User: How does this starting antibody Fv sit on its target, UPF0235 protein A2731_00670 from the candidate phyla of Bacteria?

Target: MTKDILIKVTPGASRDKIIEETENYLKIKIKATPTKGRANKALIKFLAEKYKIPASQIEIIKGLTSRNKLVRIYFI

Starting design: VH: QVQLVQSGAEVKKPGASVKVSCKASGYTFTNYAIHWVRQAPGQGLEWIGEFFPPLSLINYNEKFKSKATMTVDTSTNTAYMELSSLRSEDTAVYYCASNRSYGGSTYLDYWGQGTLVTVSS VL: DIQMTQSPSSLSASVGDRVTITCSASSSSRIVYWYQQKPGKAPKLLIYDTSNLQSGVPSRFSGSGSGTDYTFTISSLQPEDIATYYCQQYKKSVLTFGQGTKVEIK

The two are predicted to dock like this:
Amino acid sequence: MTKDILIKVTPGASRDKIIEETENYLKIKIKATPTKGRANKALIKFLAEKYKIPASQIEIIKGLTSRNKLVRIYFI
Amino acid sequence: QVQLVQSGAEVKKPGASVKVSCKASGYTFTNYAIHWVRQAPGQGLEWIGEFFPPLSLINYNEKFKSKATMTVDTSTNTAYMELSSLRSEDTAVYYCASNRSYGGSTYLDYWGQGTLVTVSS
Amino acid sequence: DIQMTQSPSSLSASVGDRVTITCSASSSSRIVYWYQQKPGKAPKLLIYDTSNLQSGVPSRFSGSGSGTDYTFTISSLQPEDIATYYCQQYKKSVLTFGQGTKVEIK
Repeated sequence: MTKDILIKVTPGASRDKIIEETENYLKIKIKATPTKGRANKALIKFLAEKYKIPASQIEIIKGLTSRNKLVRIYFI
Repeated sequence: QVQLVQSGAEVKKPGASVKVSCKASGYTFTNYAIHWVRQAPGQGLEWIGEFFPPLSLINYNEKFKSKATMTVDTSTNTAYMELSSLRSEDTAVYYCASNRSYGGSTYLDYWGQGTLVTVSS
Repeated sequence: DIQMTQSPSSLSASVGDRVTITCSASSSSRIVYWYQQKPGKAPKLLIYDTSNLQSGVPSRFSGSGSGTDYTFTISSLQPEDIATYYCQQYKKSVLTFGQGTKVEIK
């Protein structure tokens, strides 16, 4: 079973924070990182903690290099 | 009921351009991906790219980045794909396809009827 | 570079036979989709999320697999199942089809 969530990421925050949340949408601030690979890794960690699941169950399926992403969560 | 209706068959000479249209109805056009897929005669399916309005995202298959240009007109619920510098190997049926699931934009459950583009000298 | 390889490329079987098609991915996939395409028609989705039947698809069709190896099965081939079948994955913002398997009746 999977769930897809639209995520709009705003970099440059002093800490990670949810700005807006609906059933299928998340607007969040992520603490700034120097590379997009690190920003994506930070996002996945944040979502893993939020949903209390392993990071391996979270995949950015669209928007790997964009602030606007589609993220898939795999539930067991 | 979801429908994707494509423009009619085209015959073009090498070096020309063609613009294929795909008119969508039966759903909220701006909520779902439109994909373009081609199939040369006797060959398999080949993904060209997608336009995903909720993220304002355009993804091209790297093979087609210099060949295809995808656009949309939200006032008419119509997607377009323009192919430039046509060659004989561009002869194919071109499909648009969609998915109504907000999060299911990674598979194709609604397909247009296809548009045959023939490139001949 | 993501590739999907189907086996066999074509097959011929009798009505009532069990038909098995495999799809191997060049990198691990979690989800594969299966399509049927009859001559002169657009493809039709049969199986989503590896093993789930799309609404209105006969129960003789099934899918399974994980990692790099996926299987599509027709438990009892019918005359209307003459078609080409495709697997598909979506990974790293790239949608990839297998090369297709043509199924014919003997």

Model: It lies across strands and neighbouring loops of the target. All structures and binding changes here are computed, and none is confirmed by measurement. H: and L: mark the binder's heavy and light chains, numbered sequentially; target residues have no prefix.

Lys62 is central, forming a salt bridge with H:Glu50 and hydrogen bonds with H:Ser105 and L:Tyr90. H:Phe52 and H:Leu55 cover Leu6 and Leu70. Arg72 hydrogen-bonds to H:Thr106 and the backbone of H:Gly103, while L:Arg30 and L:Ile31 rest against Tyr74.

User: Is glycine in place of H:Phe52, with tyrosine in place of H:Thr106, favourable or unfavourable for binding?

Model: Strongly unfavourable, by prediction. H:Phe52 lay against Leu6, Lys62 and Leu70, and H:Thr106 bonded to Arg72. The variant cannot be placed reliably. Losing the ring and crowding Arg72 are both plausible causes, but they cannot be separated here.

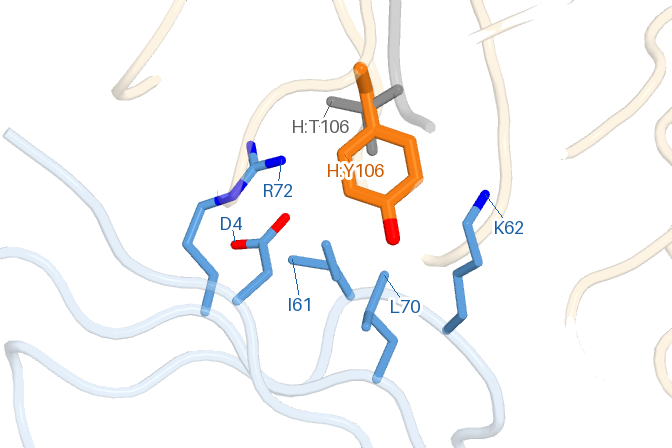
Tyrosine in place of H:Thr106 is overlaid on the earlier pose near Ile61, Lys62 and Arg72, with the old side chain gray, the new one orange and target residues blue. Only one of the repeated predictions is pictured each time, with dashes for its possible hydrogen bonds; the text goes by what most predictions agree on, which may be fewer bonds.

User: With threonine in place of H:Ser105 and glutamate in place of L:Tyr90, does it bind less or more avidly?

Model: Less avidly, the prediction says. Both original residues hydrogen-bonded to Lys62, and the tyrosine also leaned on it. Glutamate might seem a natural partner for lysine, but no dependable arrangement emerges to support that pairing.

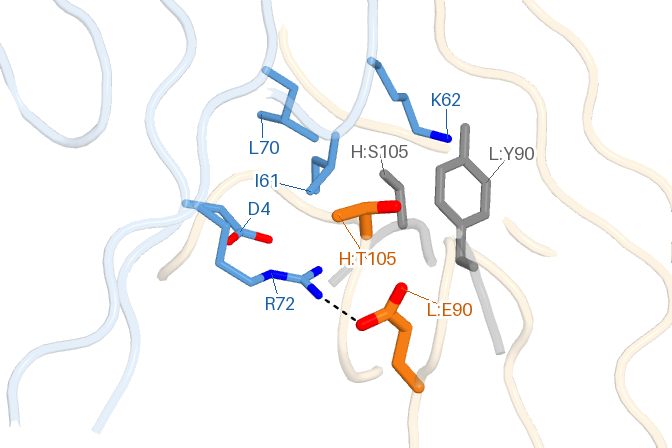
Threonine in place of H:Ser105 and glutamate in place of L:Tyr90 appear with Ile61, Lys62 and Arg72.

User: Evaluate the effect on affinity of phenylalanine in place of H:Tyr102 and leucine in place of L:Ile31.

Model: Predicted affinity increases, making this the best design so far. In CDR-H3, tyrosine touched Leu6 and Asn24, whereas phenylalanine meets Asp4, Leu6 and Leu70. L:Leu31 keeps the old contacts with Arg72 and Tyr74. Without its hydroxyl, the ring may settle better on the target's leucines, though either substitution could be responsible. Both carry forward.

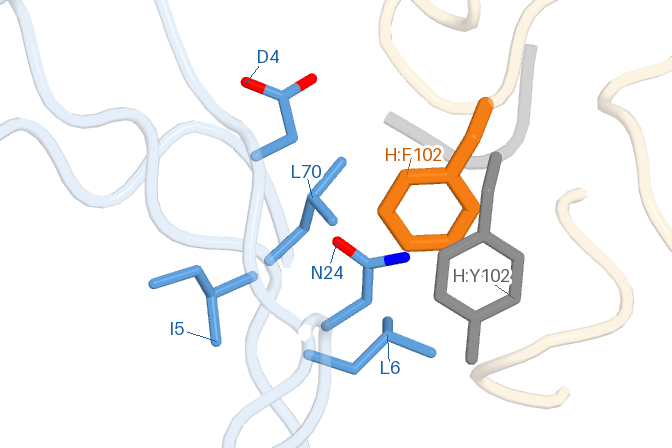
Phenylalanine in place of H:Tyr102 appears with Asp4, Leu6, Asn24 and Leu70.

User: Is it true that phenylalanine in place of H:Thr106 would leave binding unaffected?

Model: No, binding is expected to drop sharply. Phenylalanine lacks the hydroxyl that threonine offers Arg72 and may be too large for the site, although the variant's position is too uncertain to show this.

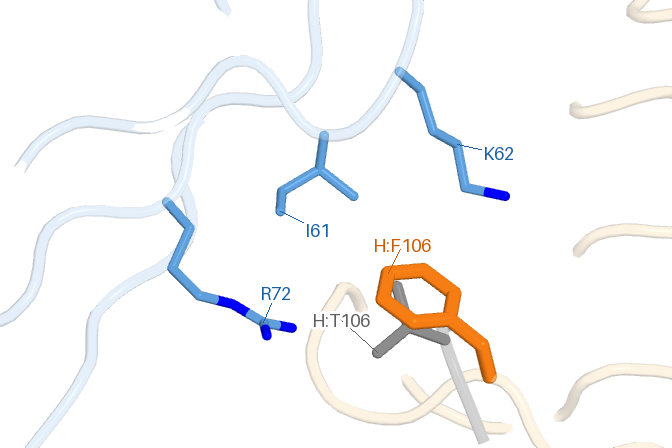
Phenylalanine in place of H:Thr106 is shown with Ile61, Lys62 and Arg72.

User: Does asparagine in place of H:Leu55 make a weaker binder?

Model: Yes, a much weaker one in the modelling. This CDR-H2 leucine nestled against Leu6, Asn68, Lys69 and Leu70. The new contacts are unresolved, but a polar amide probably makes a poor cover for the target's leucines.

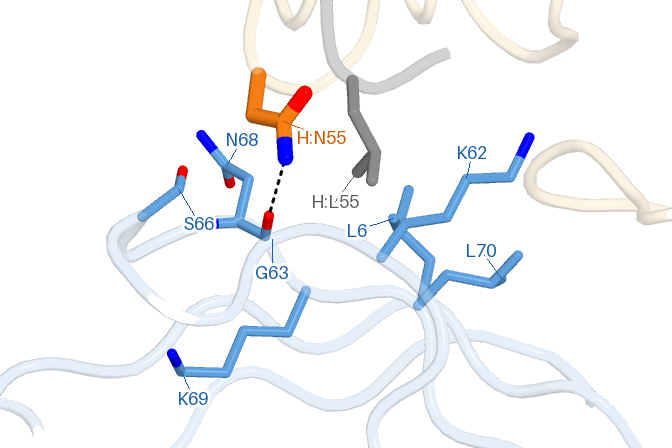
Asparagine in place of H:Leu55 is shown with Leu6, Asn68, Lys69 and Leu70.

User: What happens to binding with lysine in place of H:Ser105 and alanine in place of L:Ser93?

Model: It is predicted to fall steeply. H:Ser105 bonded to Lys62 through its backbone, while L:Ser93 only grazed Ile61, Lys62 and Gly63. No trustworthy complex results. Added positive charge near Lys62 could be repelled, but the alanine may also contribute.

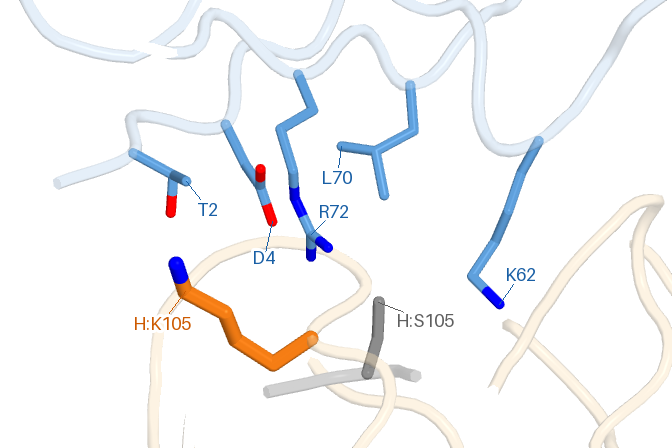
Lysine in place of H:Ser105 is drawn with Asp4, Lys62, Leu70 and Arg72.

User: State whether lysine in place of L:Arg30 is favourable or unfavourable.

Model: Neither; it computes as neutral. Lysine, also long and positive, reproduces the hydrogen bond to the Ser56 backbone and the contact with Tyr74. Arginine stays.

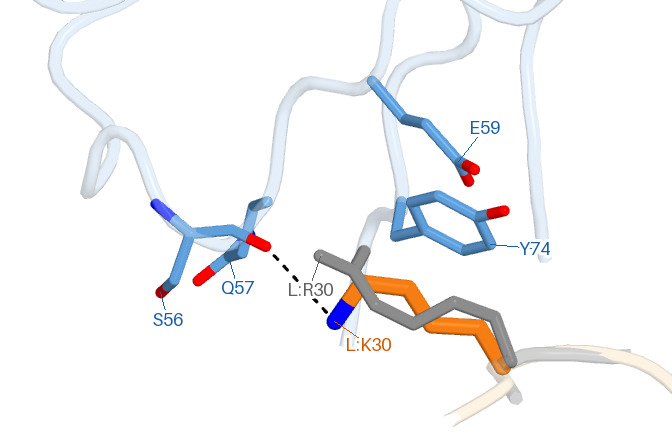
Lysine in place of L:Arg30 is drawn with Ser56, Glu59 and Tyr74.

User: Does the variant with leucine in place of L:Tyr90 bind less or more avidly than the best design so far?

Model: Far less avidly, by prediction. The tyrosine both pressed against Lys62 and hydrogen-bonded to it. Leucine has neither the flat ring nor the hydroxyl, and without a credible placement it is unclear which loss matters more.

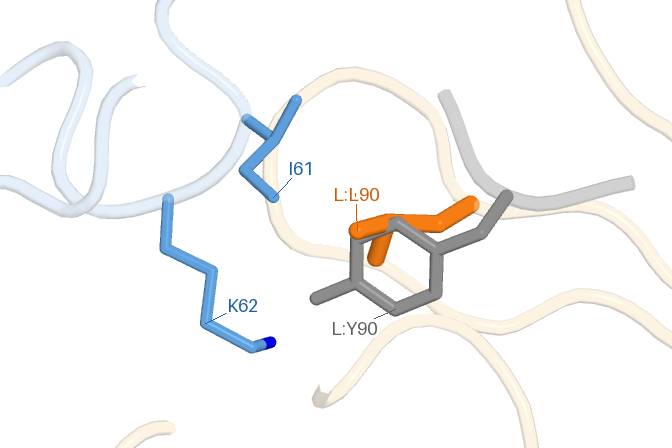
Leucine in place of L:Tyr90 appears beside Ile61 and Lys62.

User: Evaluate isoleucine in place of H:Phe102 together with tyrosine in place of L:Arg30.

Model: There is no discernible effect on predicted affinity. Isoleucine only skims Asp4, Leu6 and Leu70, where phenylalanine sat snugly, while tyrosine preserves arginine's contacts with Ser56 and Tyr74. Both may be tolerated, or their effects may cancel. Neither is kept.

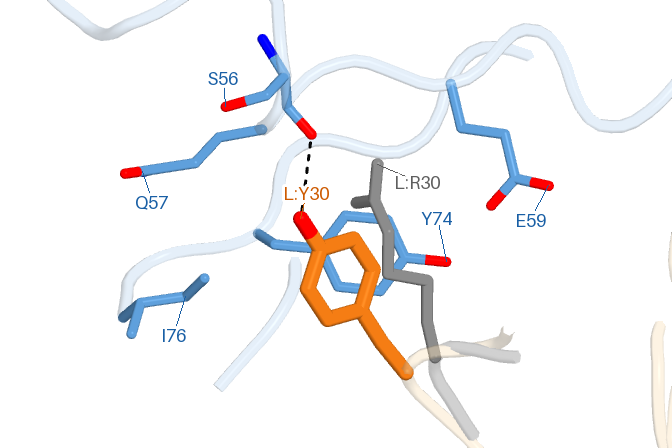
Tyrosine in place of L:Arg30 appears with Ser56, Glu59 and Tyr74.

User: Would methionine in place of H:Thr106 leave binding unaffected?

Model: No, modelled binding drops greatly. Methionine lies against Ile61 and Arg72 but gives up the hydrogen bond to Arg72. Extra nonpolar contact apparently cannot replace a small polar side chain here.

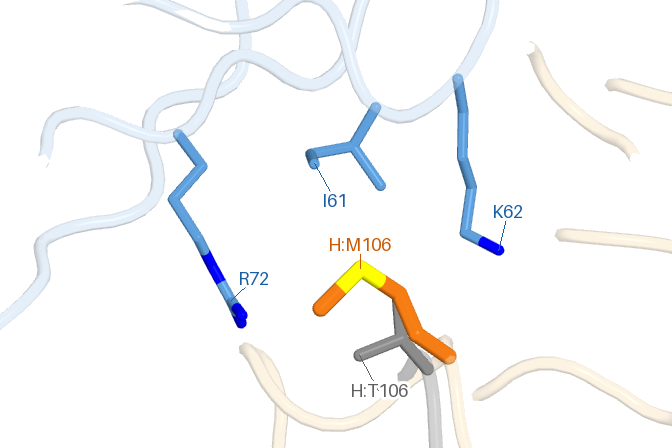
Methionine in place of H:Thr106 is shown with Ile61, Lys62 and Arg72.

User: Is the binder weaker with tyrosine in place of H:Ser105 and glycine in place of L:Arg30?

Model: Yes, it is predicted to be weaker. Tyrosine keeps the backbone bond to Lys62 and reaches Leu70, but H:Phe52 and H:Phe102 lose Leu70, and H:Gly103 loses its bond to Arg72. Glycine forfeits the Ser56 bond and scarcely reaches Tyr74. The new ring may displace its neighbours, though either substitution could be costly.

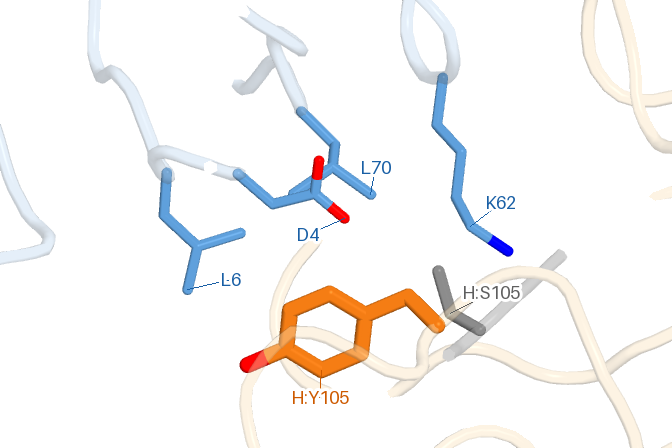
Tyrosine in place of H:Ser105 is shown with Asp4, Leu6, Lys62 and Leu70.

User: What happens with glycine in place of L:Arg30 and phenylalanine in place of L:Ser93?

Model: Computed binding goes down. Glycine again gives up Ser56 and most of the Tyr74 contact. Phenylalanine rests on Ile61, Lys62 and Leu64, and L:Lys91 gains a salt bridge with Glu59. However, the backbone bonds from H:Gly103 to Arg72 and H:Ser105 to Lys62 disappear, as does the packing of L:Tyr90 against Lys62. The losses seem to outweigh the gains.

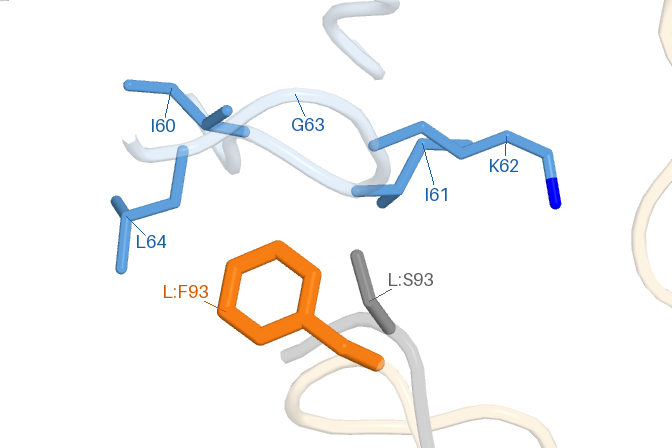
Phenylalanine in place of L:Ser93 is drawn with Ile61, Lys62 and Leu64.

User: Is isoleucine in place of H:Leu55, with proline in place of H:Ser105, favourable or unfavourable?

Model: Very unfavourable in the prediction. Isoleucine touches Lys62, Asn68 and Lys69 but misses Leu6 and Leu70. Proline retains the backbone bond and sits against Lys62 and Leu70. Elsewhere, H:Phe102 loses Leu70 and L:Leu31 loses Arg72. Poorer coverage of the target's leucines may explain the pair's result.

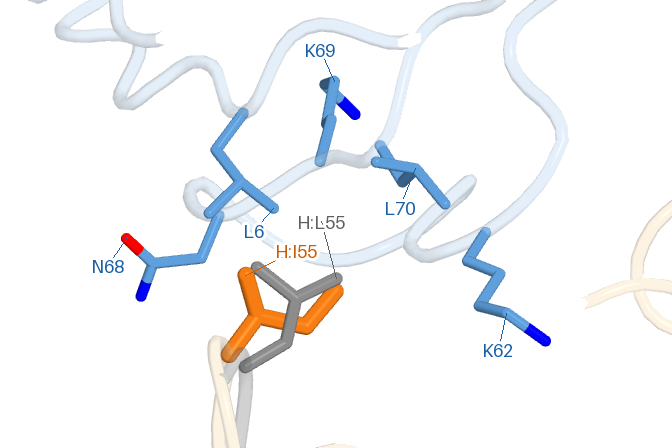
Isoleucine in place of H:Leu55 is drawn with Leu6, Lys62, Asn68 and Leu70.

User: With isoleucine in place of H:Leu55 and lysine in place of H:Ser105, is binding less or more avid?

Model: Far less avid, as modelled. The variant has no well-defined position, so the fate of the old leucine packing and Lys62 bond is unknown. Altered branching and added positive charge are both suspects, but neither is tested alone.

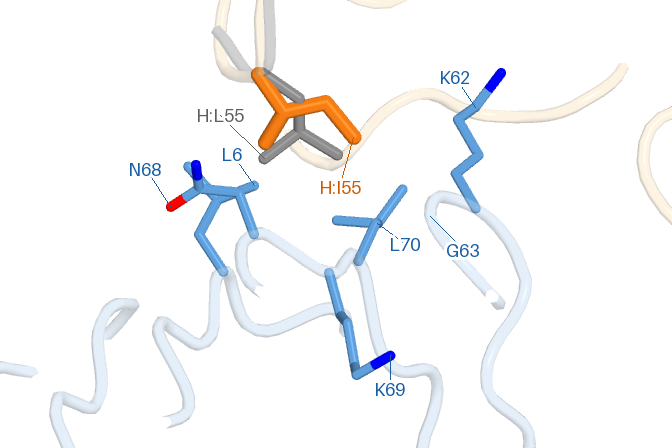
Isoleucine in place of H:Leu55 appears with Leu6, Gly63, Lys69 and Leu70.

User: Evaluate valine in place of H:Pro54 with tyrosine in place of L:Ser93.

Model: Predicted affinity decreases. Proline sat against Leu6, whereas valine merely brushes Leu6 and Asn68. Tyrosine engages more than serine did, bonding to the Ile60 backbone and contacting Ile61, Lys62 and Leu64. Yet H:Phe52 and H:Leu55 both lose Leu70, suggesting that CDR-H2 is less well seated.

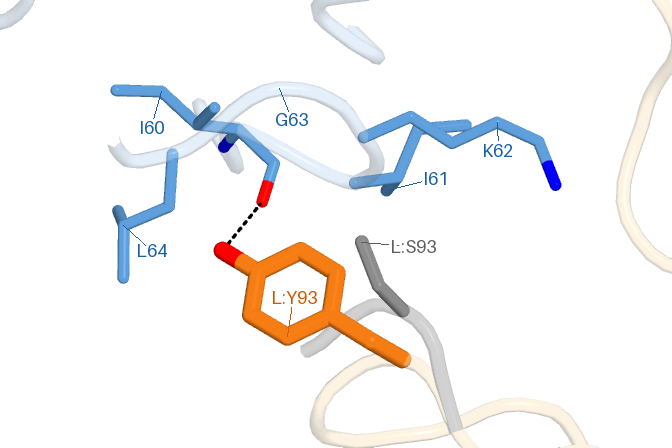
Tyrosine in place of L:Ser93 appears with Ile60, Ile61, Lys62 and Leu64.

User: Is it true that serine in place of L:Lys92 would leave binding unaffected?

Model: Yes, predicted binding is essentially unaffected. Lysine rested on Leu64 and serine makes no lasting contact, so that interaction seems dispensable. The substitution is not carried forward.

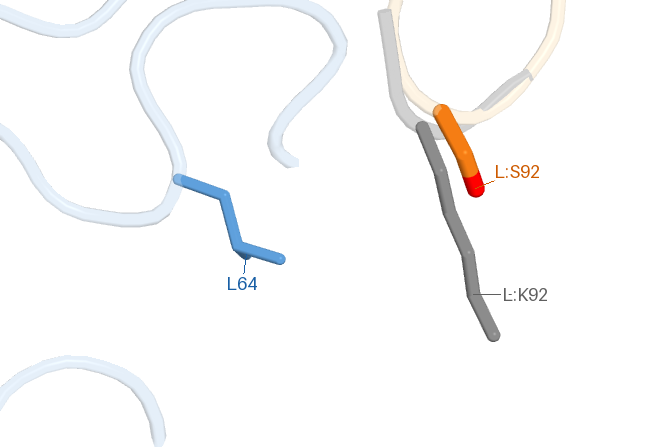
Serine in place of L:Lys92 is shown with Leu64.

User: Does isoleucine in place of L:Ser29 make a weaker binder?

Model: Not weaker; it is predicted to be stronger, and becomes the best design so far. Neither residue at this CDR-L1 position touches the target consistently, so the contacts do not explain the gain.

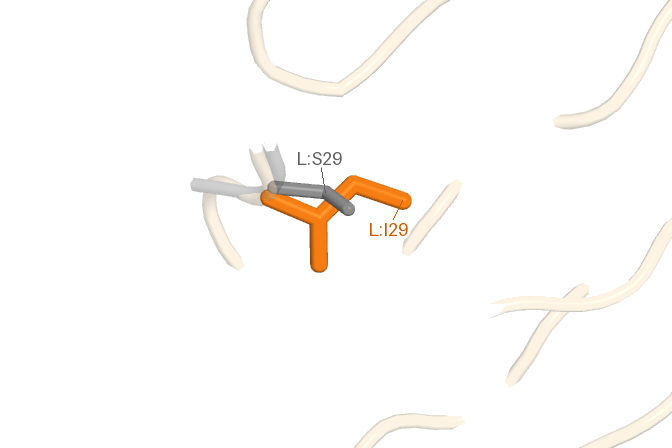
Isoleucine in place of L:Ser29 is shown with no target residue close enough to draw.

User: What happens to binding with aspartate in place of L:Ser93?

Model: It is expected to go up, and the substitution is kept. In the best design so far, serine already shares a backbone-to-backbone hydrogen bond with Ile61. Aspartate retains it, lies against Lys62 and bonds to the backbones of Gly63 and Leu64, probably because a short carboxylate suits that loop's amide groups. H:Leu57 also gains contact with Gly63. L:Tyr90 loses its hydrogen bond to Lys62, hinting that its ring matters more than its hydroxyl.

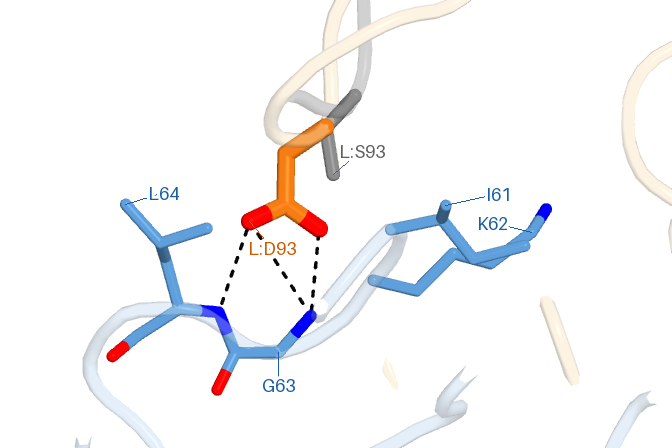
Aspartate in place of L:Ser93 is drawn with Ile61, Lys62, Gly63 and Leu64.

User: Which design is best overall, and what does this target want?

Model: The best carries H:Phe102, L:Ile29, L:Leu31 and L:Asp93. It is predicted to bind far better than the start, with a confidently modelled interface.

Final design: VH: QVQLVQSGAEVKKPGASVKVSCKASGYTFTNYAIHWVRQAPGQGLEWIGEFFPPLSLINYNEKFKSKATMTVDTSTNTAYMELSSLRSEDTAVYYCASNRSFGGSTYLDYWGQGTLVTVSS VL: DIQMTQSPSSLSASVGDRVTITCSASSSIRLVYWYQQKPGKAPKLLIYDTSNLQSGVPSRFSGSGSGTDYTFTISSLQPEDIATYYCQQYKKDVLTFGQGTKVEIK

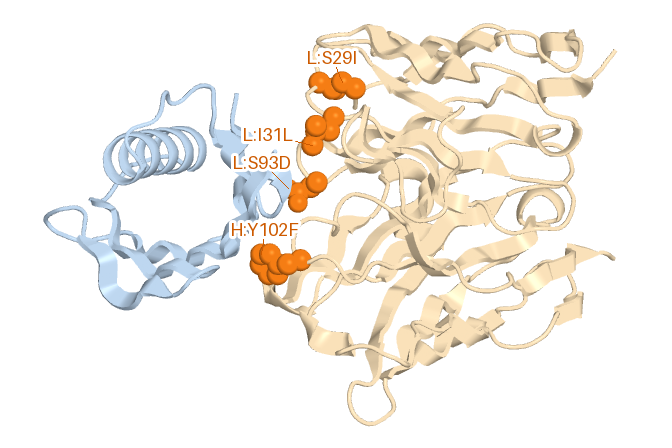
The whole final complex shows the target in pale blue and the binder in pale orange, with side chains that differ from the start as orange spheres.

The predictions favour a hydrophobic cover over Leu6 and Leu70, supplied by H:Phe52, H:Leu55 and H:Phe102, with H:Pro54 adding to it at Leu6. Around Lys62, they favour a design that keeps the H:Glu50 salt bridge, the L:Tyr90 ring and the H:Ser105 backbone bond, with acidic L:Asp93 holding the adjoining loop. Arg72 is best served by small, polar H:Thr106 and the H:Gly103 backbone, with nonpolar L:Leu31 alongside. L:Arg30 appears replaceable by side chains that still reach Ser56 and Tyr74.

The predictions argue against bulky replacements for H:Thr106, a polar one for H:Leu55 and removing the ring of L:Tyr90. Replacing H:Ser105, glycine at L:30 and aromatics at L:93 also fare poorly, though only as parts of pairs. New contacts are not expected to help when they come at the expense of the cover over Leu70 or the hydrogen bonds to Arg72.